The target is an RRM domain-containing protein from the yeast Komagataella: MATLYVRNLNEKVSVNTLKKKLDELFSPYGNVLAITAHKNLKMKGQAFVAYAKQENAIDAVQSLQGTMLFDKQLEIQDATSQSDAVLKETLGKTEFEDYLKKRKVEKEQKNRKRASSDEEPKQKTKRIKIVINNEPNKLLLLQKVDPELTSADIKSIFDKFQGLKEINLVKPRNLALIEFTEESAAVICKEALGQTIQIKNHECYLTYAKK

The starting binder is a 63-residue minibinder with two helices: SEEEEEEFEEEFEELMEEMMEILKKLKKSGEISKEEREKYKRQYKNYLYAYYLLYEEYEDFIA

Computed backbone of the complex, before any changes:
């Protein structure tokens, strides 16, 4: 699988229209697994196009670079090989250096506010939406994983179940994916633990991941 | 709200950074074992699943 990062897209075009046109442009070069586009401030004008094979992604980049779409030229990067060197070439040297500096400052400032402020910014909880899926799957989804919880903390809960294959913590989303070797093993675990689990006094929610 | 948009932006940015780091590790294919490569592929798949969950939430937010 290979993923392309597409930039300089028209920000006034709807996401659905953009996805359709990107599918039309990219499909001749190979099997397109997914096209992802968003309108938020940081994701607008951007899309990801995933191919089944890297060869096809390389061909698409070479053929479609600079192609006009909705009055703007496509800027395409291979996200599987995206490095500081590729980003530097795309943004120009001065802009790239400013980008790196700004990102370091933003991350340090954000971490300091969380760690040292007497007035911690209130977490924005208005978007609390948990996924509930009752269709059995060998992959379980653990939600509302507090940032204080580590992979080891989570593993200590799931280790006692036979068939545990792997636990992947997705920290930016406060979730974890728990994979079992077989669906029956995951079902036994889910039924034993239930929908709500306490880990180090933090309440988490367990469901089957969607297939 | 403006606060909710900032939350989505932060979450998308963090996911994108983590996904790019995993892809960088996969790019070094000659320097990692087959087991490590399969581990990173599964990790990337799980982050992509989380990305689509966030994307669905965002679509509901702008609807």
């Amino acid at each position: 699988m290979a993923t392309l990062y597409v930039r300089n897209l028209n920000e006034k075009v709807s996401v659905n229209t953009l996805k359709k046109k990107l599918d039309e442009l990219f499909s001749p070069y190979g099997n397109v697994l997914a096209i992802t586009a968003h309108k938020n401030l940081k994701m607008k004008g951007q899309a990801f196009v995933a191919y089944a094979k890297q060869e096809n992604a390389i061909d698409a980049v070479q053929s479609l670079q600079g192609t006009m779409l909705f009055d703007k030229q496509l800027e395409i990067q291979d996200a599987t090989s995206q490095s500081d060197a590729v980003l530097k070439e795309t943004l120009g040297k001065t802009e790239f250096e400013d980008y790196l500096k700004k990102r370091k400052v933003e991350k340090e400032q954000k971490n300091r506010k969380r760690a040292s402020s007497d007035e911690e910014p209130k977490q924005k909880t208005k978007r609390i939406k948990i996924v509930i899926n009752n269709e059995p799957n060998k992959l379980l989804l653990l939600q509302k994983v507090d940032p204080e919880l580590t992979s080891a903390d989570i593993k200590s809960i799931f280790d006692k179940f036979q068939g545990l294959k792997e636990i992947n913590l997705v920290k930016p989303r406060n979730l974890a994916l728990i994979e079992f070797t077989e669906e029956s093993a995951a079902v036994i675990c889910k039924e034993a633990l239930g929908q709500t689990i306490q880990i180090k006094n933090h309440e988490c929610y367990l469901t089957y991941a969607k297939k | 709200s403006e606060e909710e948009e900032e939350e989505f932006e932060e979450e998308f940015e963090e996911l994108m950074e983590e996904m790019m780091e995993i892809l960088k590790k996969l790019k070094k294919s000659g320097e990692i074992s087959k087991e490590e490569r399969e581990k990173y592929k599964r990790q990337y798949k799980n982050y992509l699943y989380a990305y689509y969950l966030l994307y669905e939430e965002y679509e509901d937010f702008i609807a």

The site on the target combines a strand surface (including Leu141, Asn168, Val170 and Leu177), the neighbouring Pro172 and Arg173, a basic loop from Lys122 to Lys129, and helical residues between Val86 and Lys110. Every structure and every effect on binding described here comes from computation, not experiment. Each round mutates the working design, the best binder so far.

## Round 1

What happens when Glu11 goes to Phe in the binder's first helix and Tyr55 to Leu in its second?

Result: The modelled interaction gets weaker. Glu11 forms salt bridges with the target's Arg127 and Arg173, which an uncharged ring cannot do, while Tyr55 has no regular partner. The variant cannot be placed reliably, so the missing charge is only a likely cause. The starting binder remains the working design.

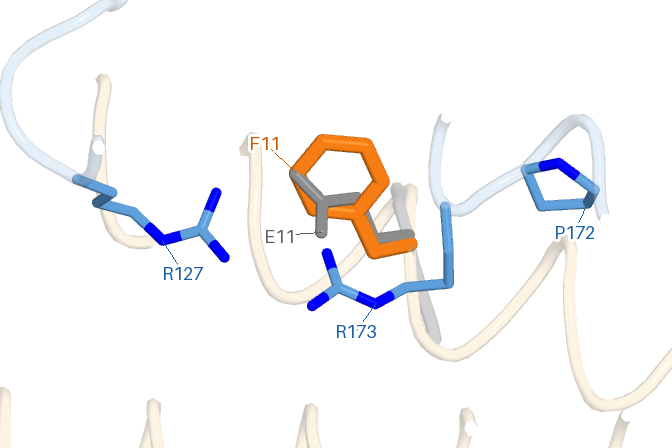
Glu11 to Phe near the target's Arg127, Pro172 and Arg173, with the old side chain gray, the new one orange and target residues blue. Dashes in these pictures mark polar contacts in a single prediction; the discussion ignores those that don't recur across predictions.

## Round 2

How does the second helix take Leu48 to Tyr together with Tyr51 to His?

Result: The modelled interface deteriorates sharply, and both mutations are dropped. Neither original residue touches the target consistently, and the variant's position is uncertain, so the contacts do not explain the loss.

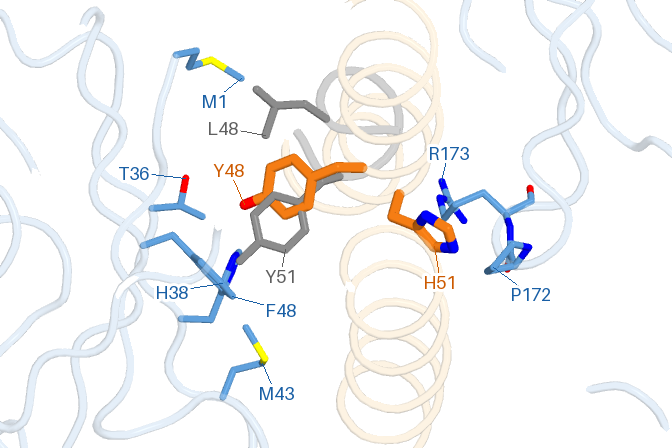
Leu48 to Tyr and Tyr51 to His, with target residues including Thr36, His38, Pro172 and Arg173.

## Round 3

What does Tyr58 to Arg, late in the second helix, do on its own?

Result: The variant is inferior by the score and is set aside. Tyr58 has no lasting target contact to lose. A positive charge may be unwelcome near so basic a site, but without a dependable model of the complex that is a guess.

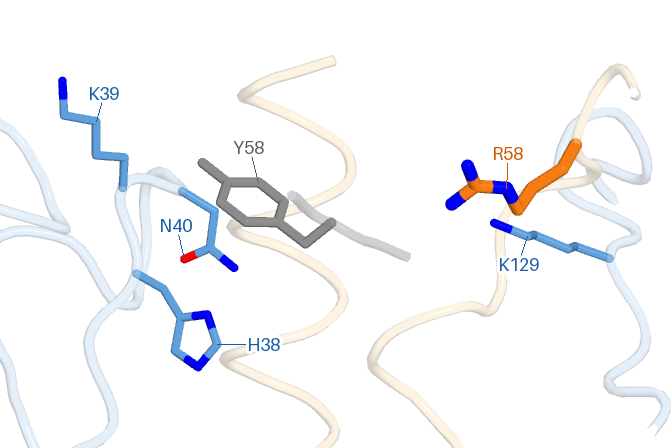
Tyr58 to Arg, with the target's His38, Lys39, Asn40 and Lys129.

## Round 4

What about larger aromatic side chains on both helices, Glu11 to Tyr and Tyr51 to Trp?

Result: The modelled interaction gets much weaker, and neither mutation stays. No clear binding arrangement emerges. As in round 1, position 11 gives up the acid that pairs with the target's Arg127 and Arg173. Position 51 has also now changed in two large losses, so either mutation could be responsible.

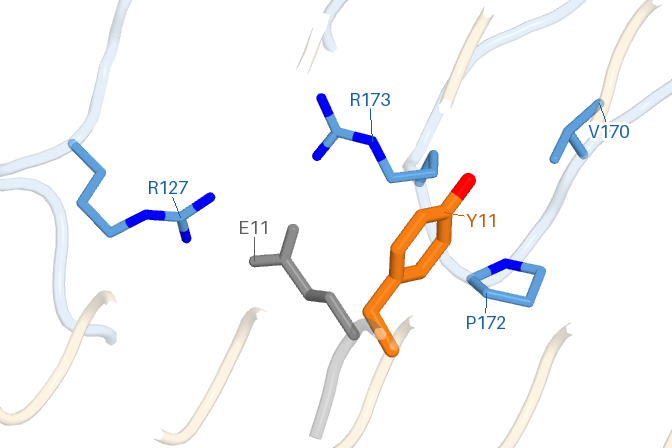
Glu11 to Tyr, with the target's Arg127, Val170, Pro172 and Arg173.

## Round 5

Does Ile62 to Leu, near the binder's C-terminus, make a difference?

Result: The modelled interaction is essentially unchanged. The binder shifts on the target, but neither of these similar hydrophobic side chains keeps contact with it. The working design retains Ile62.

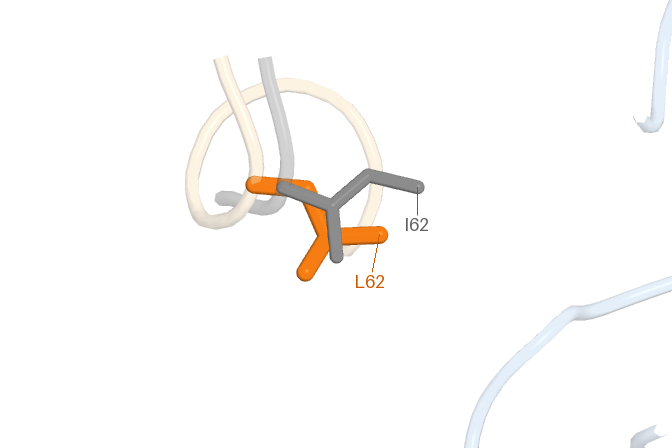
Ile62 to Leu, with no target residue near enough to be drawn.

## Round 6

How do Glu4 to Asp and Glu17 to Asn, two shorter side chains in the first helix, fare?

Result: The modelled interface deteriorates, so the pair is discarded. Glu4 only grazes the target's Arg127, whereas Glu17 forms a salt bridge with its Lys107. Neutral Asn cannot supply that pairing, a plausible cost, though the variant has no trustworthy placement to confirm it.

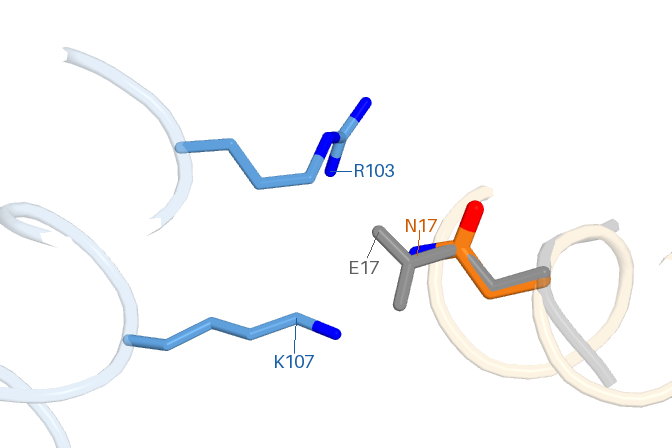
Glu17 to Asn, with the target's Arg103 and Lys107.

## Round 7

What follows from Leu15 to Tyr in the first helix and Tyr47 to Phe in the second?

Result: This variant is far inferior by the score and is not kept. Leu15 rests against the target's Pro172 and Arg173, where a larger ring may not fit. Tyr47 lies on the target's Val170 and hydrogen-bonds to the backbone of its Leu169, and Phe lacks the hydroxyl for such a bond. The new complex is too uncertain to separate these effects.

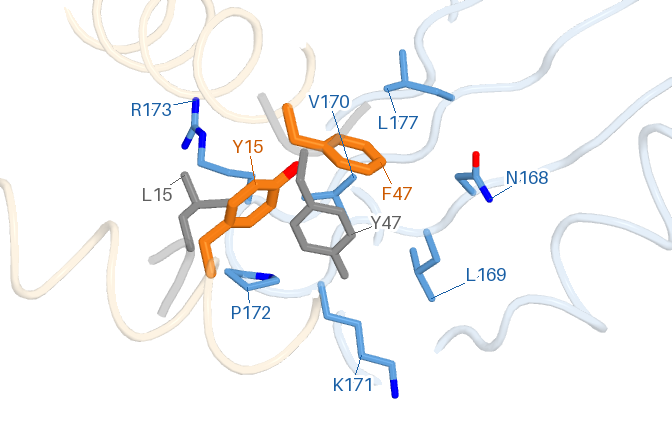
Leu15 to Tyr and Tyr47 to Phe, with target residues including Leu169, Val170, Pro172 and Arg173.

## Round 8

How does the binder respond to Glu3 to Tyr at its N-terminal end, combined with Tyr49 to Trp?

Result: The modelled interaction weakens, and the working design stands. Position 3 has no stable contact before or after. Like Tyr49, Trp49 covers the target's Leu141, Leu177 and Ala209 and hydrogen-bonds to the backbone of its Lys210, but it no longer lies against that lysine. The binder moves, and its Arg42 settles against the target's Glu166, away from the like-charged Lys165. These mixed changes do not clearly account for the loss.

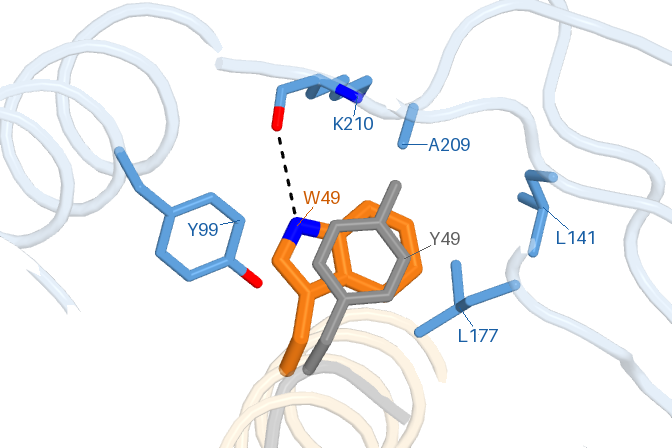
Tyr49 to Trp, with target residues including Leu141, Leu177, Ala209 and Lys210.

## Round 9

What if Glu7 goes to Trp in the first helix while Leu54 goes to Glu in the second?

Result: The modelled interface deteriorates greatly, and both are rejected. Glu7 leans on the target's Lys124 and pairs with its Arg127, while Leu54 presses against its Arg173. The mutations remove a matched charge and a hydrophobic contact at once. Either could matter, and the variant cannot be positioned with confidence.

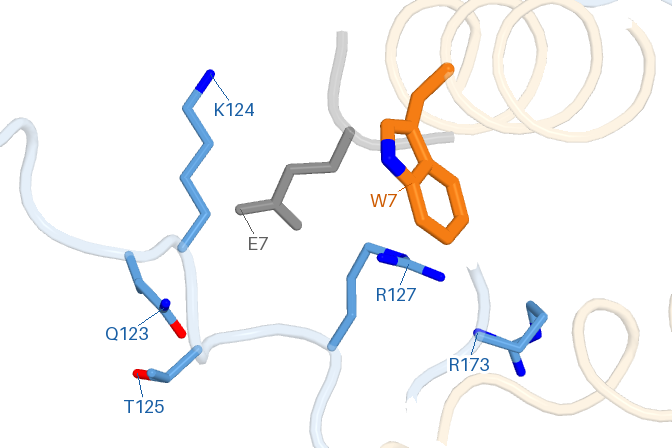
Glu7 to Trp, with target residues including Lys124, Thr125 and Arg127.

## Round 10

Within the first helix, what is the effect of Glu7 to Asp plus Phe12 to Arg?

Result: By the score, the variant is inferior, and it goes no further. Asp keeps the charge but may be too short to reach the target's Arg127 as Glu7 does. Phe12 has no persistent contact here, though Arg adds positive charge near a basic surface. With no reliable placement, both explanations are tentative.

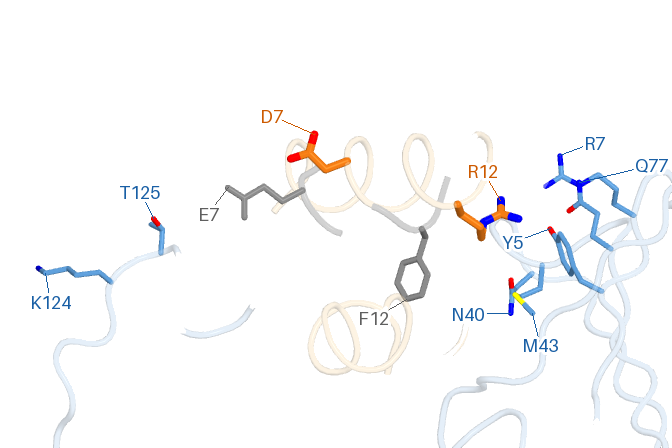
Glu7 to Asp and Phe12 to Arg, with target residues including Asn40, Met43, Lys124 and Thr125.

## Round 11

What does Tyr47 to Leu do as a single mutation?

Result: The modelled interaction gets weaker, so Tyr47 stays. The binder shifts, and Leu47 still touches the target's Val170, but the hydrogen bond to the backbone of its Leu169 is gone. Together with round 7, this suggests that the position needs the tyrosine hydroxyl as well as hydrophobic bulk.

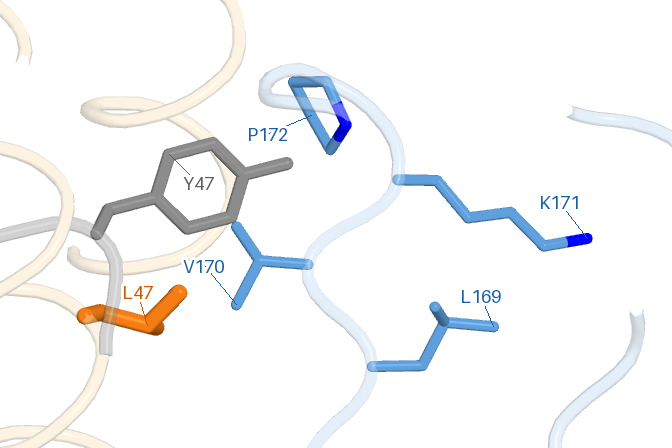
Tyr47 to Leu, with the target's Leu169, Val170, Lys171 and Pro172.

## Round 12

How do Phe8 to Tyr in the first helix and Gln43 to Lys in the second compare with the working design?

Result: The modelled interface improves, and both mutations enter the working design. Tyr8 lies against the target's Arg127 as Phe8 did. The binder shifts, and Lys43 rests on the target's Asn168, which Gln43 only brushed. The longer side chain may make a fuller contact, but neither mutation is tested alone.

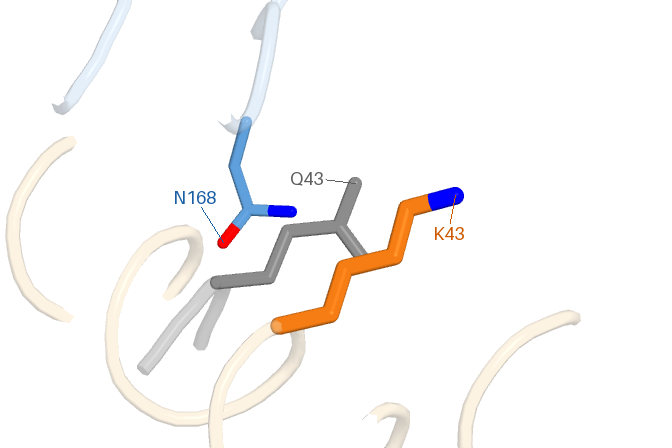
Gln43 to Lys, with the target's Asn168.

## Round 13

What comes of placing a ring in each helix, Leu15 to Tyr and Asn46 to Tyr?

Result: The modelled interaction becomes far weaker, and neither is adopted. Leu15 contacts the target's Arg173, while Asn46 hydrogen-bonds to its Asn168 and touches its Leu177. Tyr could crowd either spot, though the variant's placement is unresolved. Leu15 to Tyr also features in the large loss of round 7, so position 46 cannot be judged from this pair.

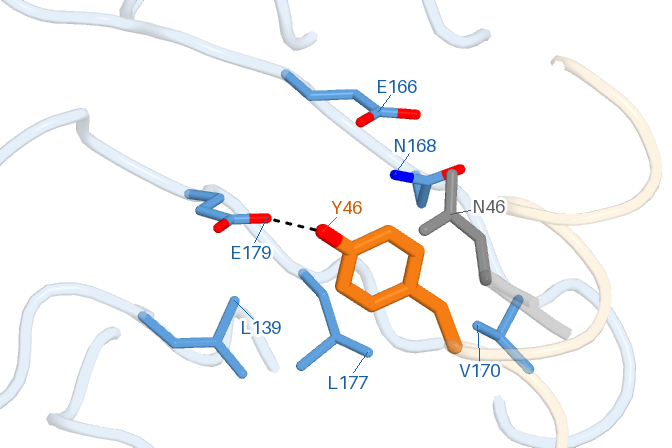
Asn46 to Tyr, with target residues including Leu139, Asn168, Leu177 and Glu179.

## Round 14

What about Lys24 to Glu in the first helix with Tyr49 to Pro in the second?

Result: The variant is markedly inferior by the score, and both are dropped. Lys24 hardly reaches the target's Leu91, but Tyr49 spreads over its Leu141, Leu177, Ala209 and Lys210. Proline cannot cover that surface and tends to break helices, making it the likelier cause, although no dependable complex is predicted.

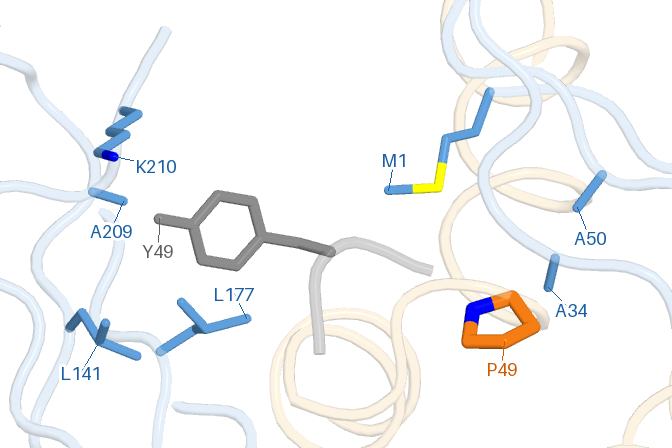
Tyr49 to Pro, with target residues including Leu141, Leu177, Ala209 and Lys210.

## Round 15

What happens when two acids early in the first helix turn hydrophobic, Glu4 to Ile and Glu5 to Leu?

Result: The modelled interaction gets stronger, and both are carried forward. Ile4 lies against the target's Arg127, as Glu4 does in the preceding design, and position 5 still has no regular partner. As the binder shifts, its Glu7 gains packing and hydrogen bonds with the target's Thr125, including its backbone. The benefit may therefore be indirect, and it belongs to the pair.

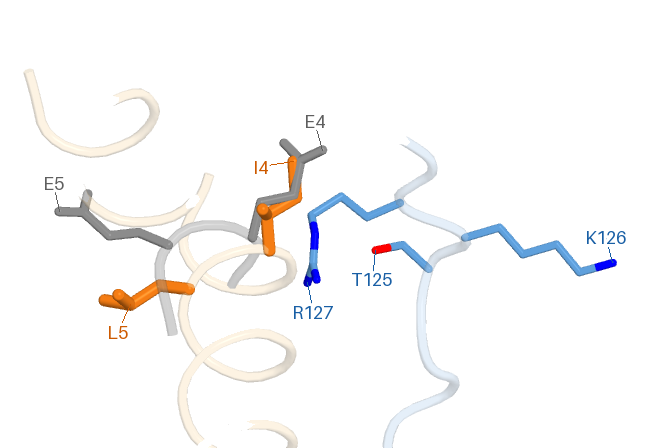
Glu4 to Ile and Glu5 to Leu, with the target's Thr125, Lys126 and Arg127.

## Round 16

How does Asn46 to His, alone in the second helix, fare?

Result: The modelled interface improves greatly, and His46 joins the working design. Like Asn, it hydrogen-bonds to the target's Asn168 and lies against that residue and Leu177. It also reaches the target's Leu139 and hydrogen-bonds to its Glu179. A compact ring with polar nitrogens seems to suit this partly hydrophobic, partly polar spot better than Asn, and perhaps better than the longer Tyr. The binder shifts, and its Glu3 loses contact with the target's Lys122.

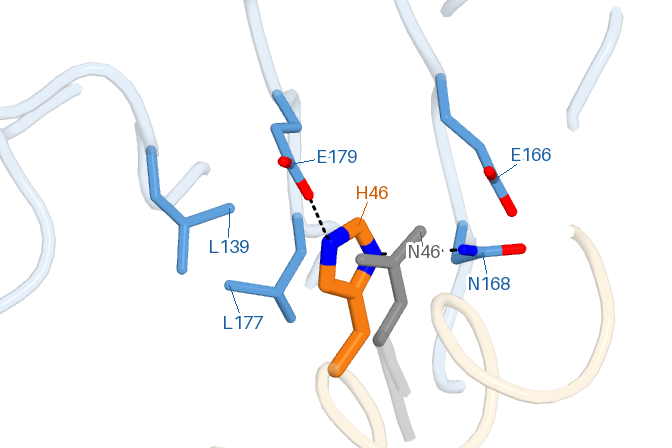
Asn46 to His, with target residues including Leu139, Asn168, Leu177 and Glu179.

## Round 17

One helical turn along, what does Ala50 to Glu do?

Result: The modelled interaction gets much weaker, so Ala50 is retained. Its methyl group sits against the target's Val170 and Leu175. The variant cannot be placed reliably, but a larger, charged side chain would probably crowd this hydrophobic patch and be costly to bury.

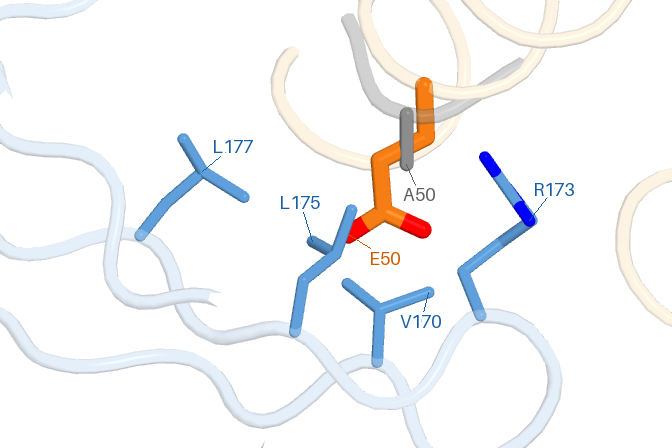
Ala50 to Glu, with the target's Val170, Arg173, Leu175 and Leu177.

## What the target asks of a binder

The best design is the one from round 16: SEEILEEYEEEFEELMEEMMEILKKLKKSGEISKEEREKYKRKYKHYLYAYYLLYEEYEDFIA

It carries Glu4 to Ile, Glu5 to Leu, Phe8 to Tyr, Gln43 to Lys and Asn46 to His. It is far superior to the start by the score, and its interface is predicted with confidence.

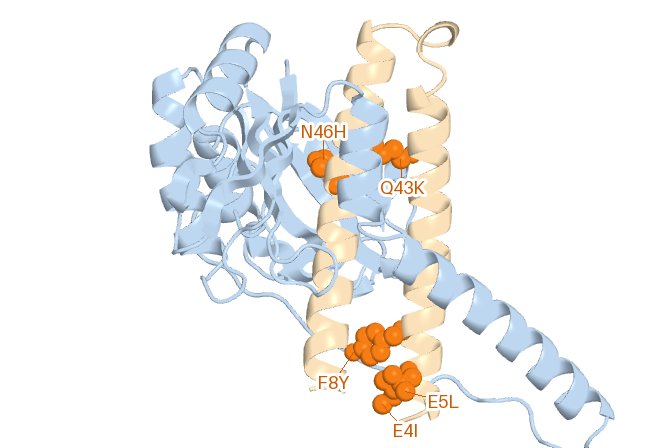
The final complex, with the target pale blue, the binder pale orange and side chains that differ from the start as orange spheres.

On the target's strand surface, the predictions favor close packing with well-placed hydrogen bonds. The clearest evidence, from single mutations, is for His46 against the target's Asn168 and Glu179, Tyr47 bonding to its Leu169 backbone, and a small Ala50 against its Val170 and Leu175. Paired mutations also support keeping Tyr49 over the target's Leu141 and Leu177, and Leu15 and Leu54 against its Arg173.

Around the target's Arg127 and Arg173, the predictions favor glutamates at binder positions 7 and 11, with Ile4 and Tyr8 lying against Arg127. Again this rests on paired mutations, as does the case for leaving Leu48 and Tyr51 alone. The predictions argue against removing those glutamates, putting a bulky charge at position 50, losing the hydroxyl at 47, or introducing Tyr at 15, Pro at 49 or Arg at 58.